User: How can a binder grip a patch of helix and loop that is mostly nonpolar, yet carries charges that are costly to bury without partners? The target is a TfoX N-terminal domain-containing protein from Rubellimicrobium mesophilum, and the binder is a nanobody.

Target: MDLAMRDRDLEQRLRADLTTRDGITETTMFGSLAFLLRGNLLACASHEGLLARLGRGNEGWALALPGVTTPMSGTRSMKGWVRLPPGLAADPALRARVLDAATAFVASLPPK

Starting binder: QVQLAESGGGLVQAGGSLRLSCAASGRTDSLIIMGWFRQAPGKERDFVAGIYVRVGTTYYADSVKGRFTITRDNYKNTLYLQMDSLKPEDTAVYYCKGFYFPPNSPEVDDVWGQGTLVTVSS

Predicted complex (target, then binder):
């Protein structure tokens, strides 16, 4: 069994930030806790940090921060998504800005 | 909105040590990341070391790992770079950089200091 670990502190922080928002649900996927907004994937927490869906063209401000990256799915870059390393994801003001931007984008998508 | 001022550069012999300071002023509570960069004559500005301000996590370029130490004094809003085992290759102008949120903006902005020259003689 690979030792890819969940980040329980980050999960707790995301729950605190997100579960009072209307339409939020949780699921577990591939060693991460994922949050959906009306069925669309919004954000994930894992030992690698916070993965958030900002939308193509909306991720530039976050990618300007050193250590923030475009995540990969296999060999494909997930454009419109960002990964904040755990040190940045622990910053509550930065985390709130990222989650608000992700919520705004995902809320614009048709529900599933 | 944030201003940065470096000090501590100078001439030092190879194997010696030097400590750089970067005093931050203004809206320092808006800082997210601070770091050190350096530029040798005729070369691009290269990353040296960084710190995530709120959590304190540090990270380094491979070329300085084990020789340089970045720290921050939260009360003085001052970033430090302790440089040990200096080599002639470390000769450069060293710049402090900060990333911050400006007021009334969703954007991240950055700011550079003026630079401080470090010369390492053989």
């Amino acid at each position: 069994m690979d030792l890819a670990m969940r980040d329980r502190d980050l999960e707790q922080r995301l729950r605190a930030d997100l579960t009072t928002r209307d339409g939020i649900t949780e699921t577990t996927m591939f060693g991460s806790l994922a949050f959906l907004l009306r069925g669309n994937l919004l954000a994930c927490a894992s030992h690698e940090g916070l993965l958030a869906r900002l939308g193509r063209g909306n991720e530039g401000w976050a990618l300007a921060l050193p250590g923030v990256t475009t995540p990969m799915s296999g060999t494909r870059s997930m454009k419109g998504w960002v990964r904040l390393p755990p040190g940045l994801a622990a910053d509550p003001a930065l985390r709130a800005r990222v989650l608000d931007a992700a919520t705004a984008f995902v809320a614009s998508l048709p529900p599933k | 909105q944030v201003q940065l001022a470096e000090s501590g550069g100078g001439l030092v012999q190879a194997g010696g040590s030097l400590r750089l300071s970067c005093a931050a002023s203004g809206r320092t509570d808006s800082l997210i990341i601070m770091g050190w960069f350096r530029q040798a004559p005729g070369k691009e500005r290269d990353f040296v070391a960084g710190i995530y301000v709120r959590v304190g996590t540090t990270y380094y370029a491979d070329s300085v790992k084990g020789r340089f130490t970045i720290t921050r004094d939260n009360y003085k809003n001052t970033l430090y770079l302790q440089m040990d085992s200096l080599k002639p290759e470390d000769t450069a102008v060293y710049y402090c950089k900060g990333f911050y949120f400006p007021p009334n903006s969703p954007e991240v902005d950055d700011v550079w200091g003026q630079g401080t020259l470090v010369t390492v003689s053989s």

Model: All structures and binding effects discussed here are predicted; none come from measurements. Numbering is sequential along each chain, not by an antibody scheme. Each design makes replacements in the template, meaning the best binder so far.

User: Does R54E+V55K+S105E strengthen binding?

Model: No, predicted binding gets weaker. The replacements reverse one charge and add another in CDR2, and put an acid in CDR3. Neither this design nor the start docks reliably, so contacts cannot explain the loss.

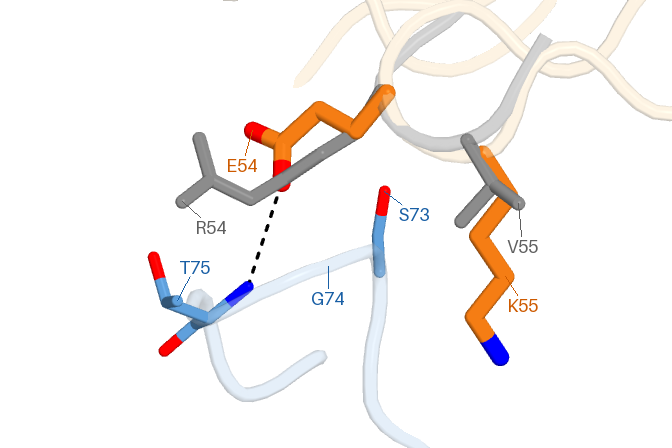
R54E+V55K near target S73, G74 and T75, with the old binder laid onto the new pose, old side chains gray, new ones orange and target residues blue. Only one of the repeated predictions is pictured each time, with dashes for its possible hydrogen bonds; the text counts only contacts that most of the models share.

User: Should Y52N+F99L+P106I be considered a downgrade?

Model: Yes, a predicted downgrade. CDR2 and CDR3 each lose an aromatic ring, and CDR3 loses a rigid proline, but there is still no dependable interface to interpret.

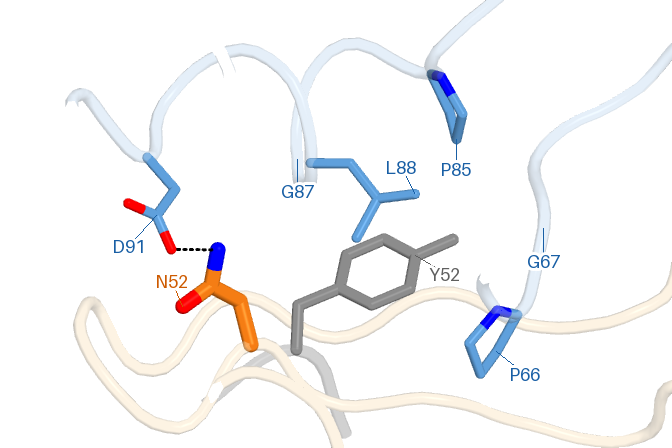
Y52N beside target P66, L88 and D91.

User: Rank Y59K+P106G+E107S against the template: which binds more strongly?

Model: Neither; they look equivalent in the predictions. A lysine in CDR2 and a more flexible, less acidic CDR3 leave the placement uncertain. The start remains the template.

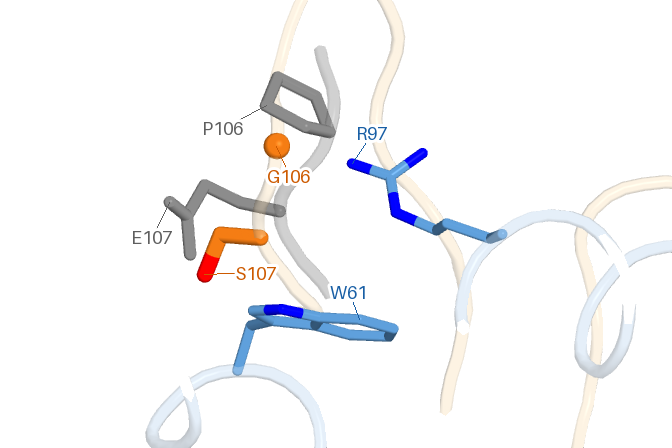
P106G+E107S beside target W61 and R97.

User: Is D29S+F99L+E107G an upgrade?

Model: Yes, a predicted upgrade, and it becomes the template. A credible pose emerges: in CDR3, the G107 backbone hydrogen-bonds to target R97, and L99 grazes target L65. S29 in CDR1 makes no lasting contact. Glycine may let the loop bend toward the arginine, though the replacements' effects cannot be separated.

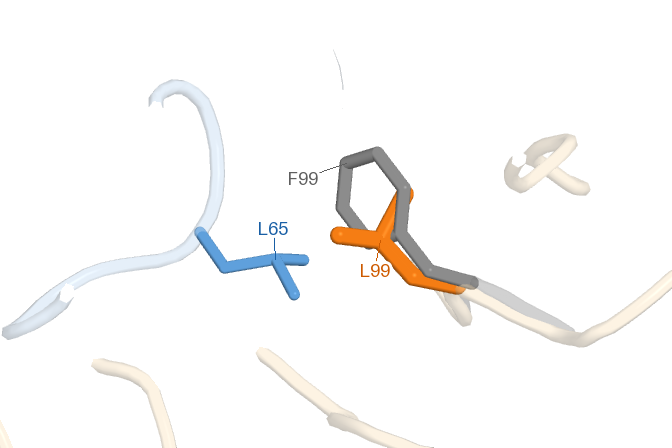
F99L beside target L65, with the old binder laid onto the new pose.

User: Does F101L+G107E strengthen binding?

Model: No, predicted binding gets much weaker. In the template's CDR3, F101 rests against target A93, L94 and R97, while G107 bonds to that arginine. The variant has no reliable pose. Glutamate might seem a natural partner for arginine, but backbone freedom may matter more here.

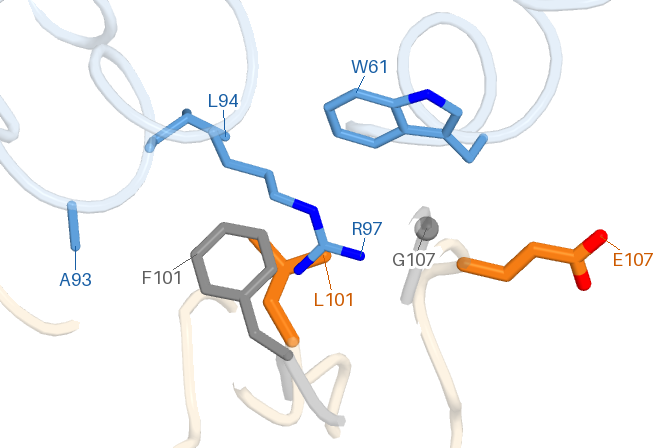
F101L+G107E beside target W61, A93, L94 and R97.

User: Is S105E+G107Y a step down from the template?

Model: Yes, it is predicted to be a downgrade. Binder S105 and G107 both make backbone hydrogen bonds to target R97, and with their replacement the docking becomes uncertain. Larger side chains may distort this stretch of CDR3.

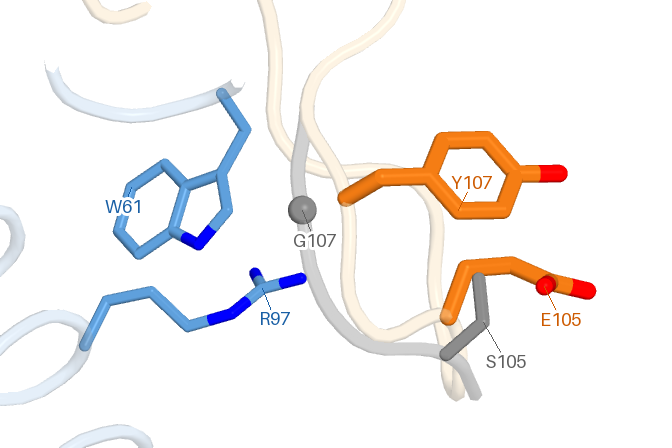
S105E+G107Y beside target W61 and R97.

User: Which binds more strongly, I33Y+R54Y or the template?

Model: The variant is predicted to be stronger and becomes the template. In CDR1, I33 touches target L65 and P66, whereas Y33 keeps only the proline, a good partner for an aromatic ring. In CDR2, Y54 gives up arginine's salt bridge to target D91 but still lies against it, and touches target P92 instead of A93. Elsewhere, binder V108 gains target L65, and binder T57 loses target L88. The salt bridge appears dispensable here.

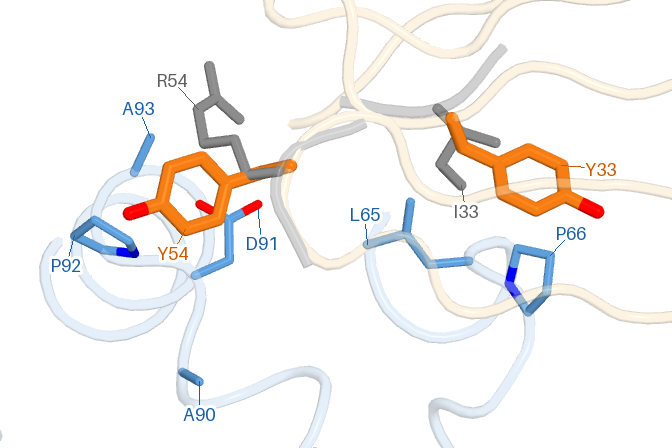
I33Y+R54Y beside target L65, P66, D91 and P92.

User: Is Y59S+L99I+V108F an upgrade?

Model: No, a large predicted downgrade. In the template, Y59 of CDR2 meets target P66, L99 brushes target A64, L65 and P66, and V108 of CDR3 nestles against target W61 and L65. The variant cannot be placed with confidence. Phenylalanine may crowd the valine's niche, though either other replacement could also hurt.

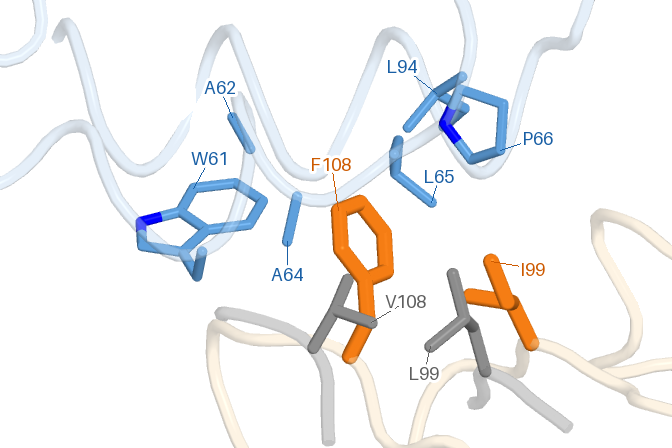
L99I+V108F beside target W61, A64, L65 and P66.

User: Does Y54R+L99F+F101L strengthen binding?

Model: Yes, it strengthens predicted binding, and this design is now the template. Binder F99 packs against target A64, L65 and P66, which leucine only skims. Binder L101 keeps target A93 and R97 but releases L94, which binder I32 picks up. Binder P102 gains a backbone hydrogen bond to target R97, and the restored R54 touches target D91 without its earlier salt bridge.

More bulk at 99 and less at 101 may fit this surface better. Since F101L also appears in the unfavorable F101L+G107E, suspicion there shifts toward the glutamate.

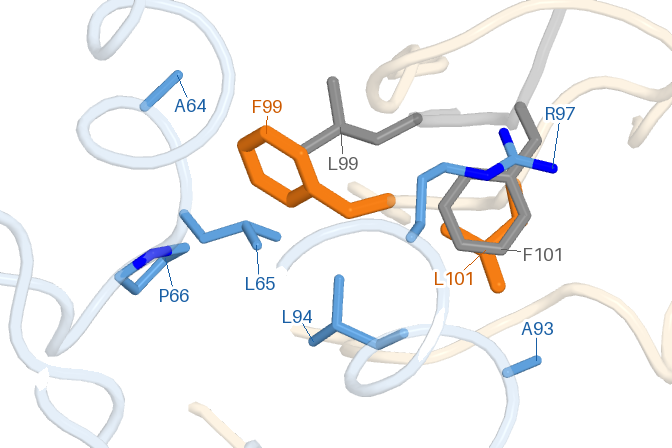
L99F+F101L beside target A64, L65, P66, A93, L94 and R97.

User: Should V55I+L101F count as a downgrade?

Model: Yes, a large one in the predictions. In CDR2, V55 touches target A90, while I55 meets target L88 and D91 instead. Binder F101 reaches target A93 and R97 just as leucine does, but binder I32 loses target L94 and binder P102 loses its hydrogen bond. That mirrors the previous design, suggesting that the ring hinders its neighbors, although V55I may contribute.

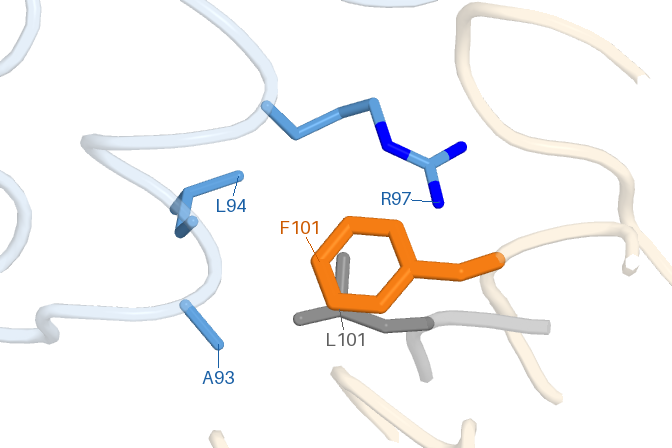
L101F beside target A93, L94 and R97.

User: How does I32L+Y52F+V108I rank against the template?

Model: The template is predicted to bind far more strongly. Its I32, in CDR1, lies against target L65 and L94, and its V108 against target W61 and L65. Its Y52, in CDR2, touches target L88 and hydrogen-bonds to the backbone of target P66. Conservative as they look, the replacements leave no trustworthy pose. The missing hydroxyl or the altered aliphatic shapes could be responsible.

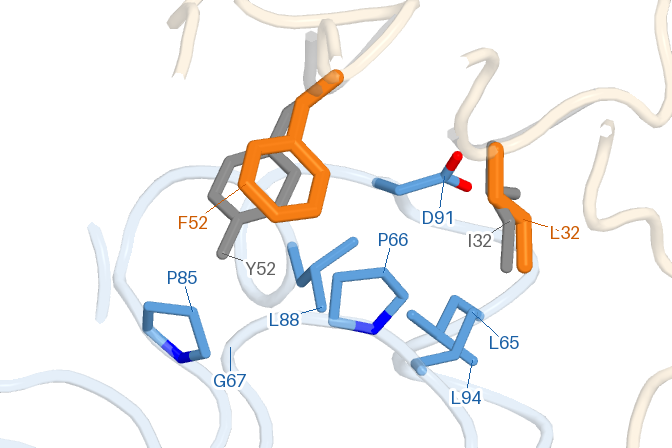
I32L+Y52F beside target L65, P66, L88 and L94.

User: Is Y33E+Y52F+R54Y an upgrade?

Model: No, a steep predicted downgrade. Binder Y33 and Y52 engage target P66, and binder R54 meets target D91; the variant has no settled placement. Tyrosine at 54 is tolerated in an earlier template, so the likelier causes are a charge beside the proline and the lost hydroxyl at 52.

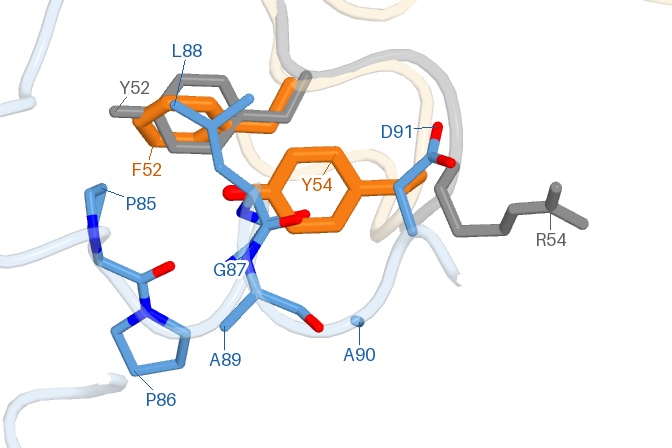
Y52F+R54Y near target L88, A90 and D91, with the variant laid onto the template's pose.

User: Does I32W+Y59I strengthen binding?

Model: No, computed binding gets much weaker. Binder W32 keeps isoleucine's contacts with target L65 and L94 and adds a hydrogen bond to target D91. Binder I59 rests on target P66 and G67, where tyrosine only brushes the proline, and binder T57 bonds to the backbone of target G87. However, binder F99 loses target A64, and binder V108 loses target W61. CDR3 may be nudged out of place, but the contacts do not clearly explain so large a drop.

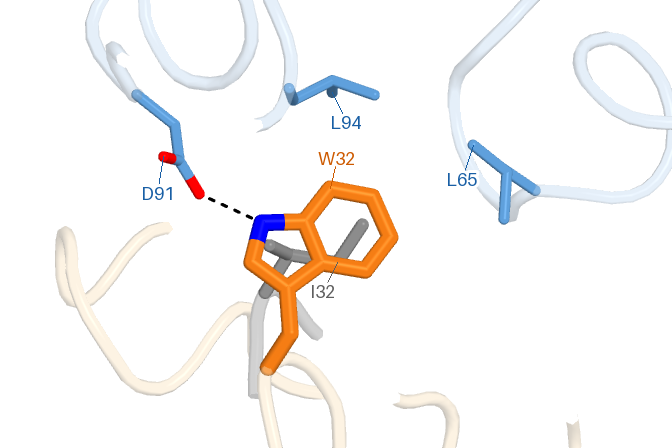
I32W beside target L65, D91 and L94.

User: Would L31R+Y52E+R54L be a downgrade?

Model: Yes, a severe predicted downgrade. L31 in CDR1 has no stable partner, but binder Y52 engages target P66 and L88, and binder R54 meets target D91. The variant does not dock convincingly. Glutamate at 52 plausibly sacrifices ring packing while bringing negative charge near the target's aspartate.

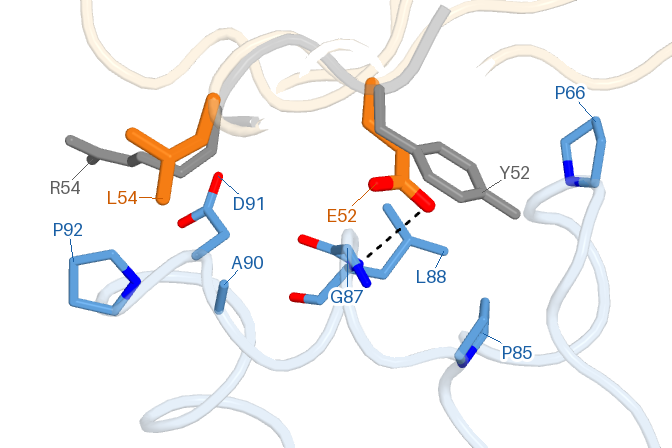
Y52E+R54L beside target P66, L88 and D91.

User: Between Y33H+L101G and the template, which binds more strongly?

Model: The template, by a wide predicted margin. Binder H33 still touches target P66, as tyrosine does. Binder G101 makes a backbone hydrogen bond to target R97 but loses leucine's packing against target A93 and R97. The new bond probably cannot repay the lost nonpolar contact, and the smaller ring at 33 may also cost something.

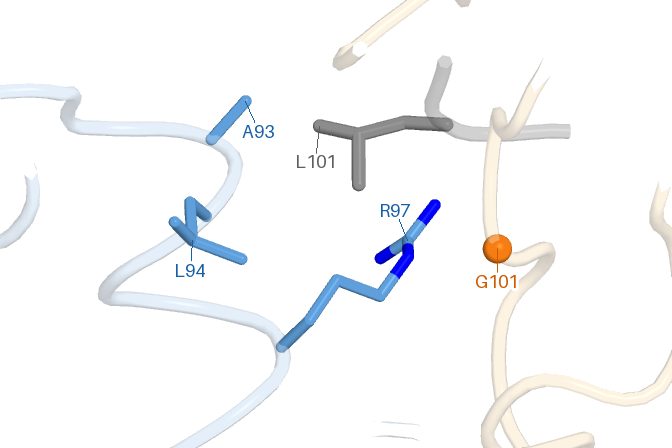
L101G beside target A93, L94 and R97.

User: Is Y52L+F99W+L101Y an upgrade?

Model: No, a major predicted downgrade, with no dependable pose. Leucine's side chain cannot make binder Y52's hydrogen bond to target P66. The larger rings may also overfill the spaces where binder F99 meets target A64, L65 and P66, and binder L101 meets target A93 and R97.

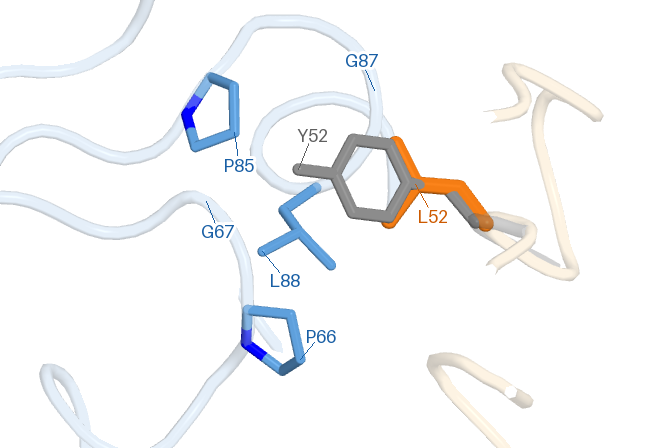
Y52L near target P66, G67 and L88, with the variant laid onto the template's pose.

User: Which design is best overall, and what does this target want?

Model: The template established by Y54R+L99F+F101L is best. With positions 54 and 99 restored, it differs from the start by D29S+I33Y+F101L+E107G. It is predicted to bind far better than the start, with moderate confidence in the interface.

Final binder: QVQLAESGGGLVQAGGSLRLSCAASGRTSSLIYMGWFRQAPGKERDFVAGIYVRVGTTYYADSVKGRFTITRDNYKNTLYLQMDSLKPEDTAVYYCKGFYLPPNSPGVDDVWGQGTLVTVSS

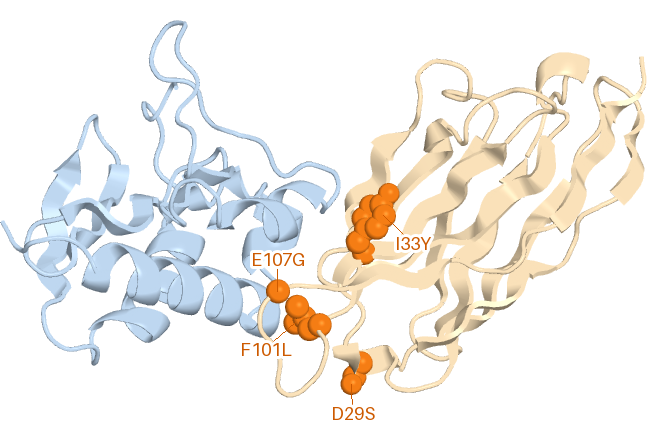
The final complex, with the target pale blue, the binder pale orange and side chains that differ from the start as orange spheres.

The predictions favor closely sized nonpolar side chains, though each preference is inferred from replacements made in groups. Around target W61, A64, L65, P66 and L94, they favor the binder's aromatic Y33 and F99 with its branched I32 and V108. In CDR2, they favor Y52, which both packs against target L88 and bonds to the backbone of target P66, while binder R54 and V55 cover target D91 and A90.

At target R97, they favor a medium aliphatic side chain, binder L101, supported by backbone hydrogen bonds from binder P102, S105 and G107. They argue against acidic or bulky replacements at 105 and 107, losing the tyrosine at 52, glycine or a ring at 101, and extra bulk at 32, 99 or 108.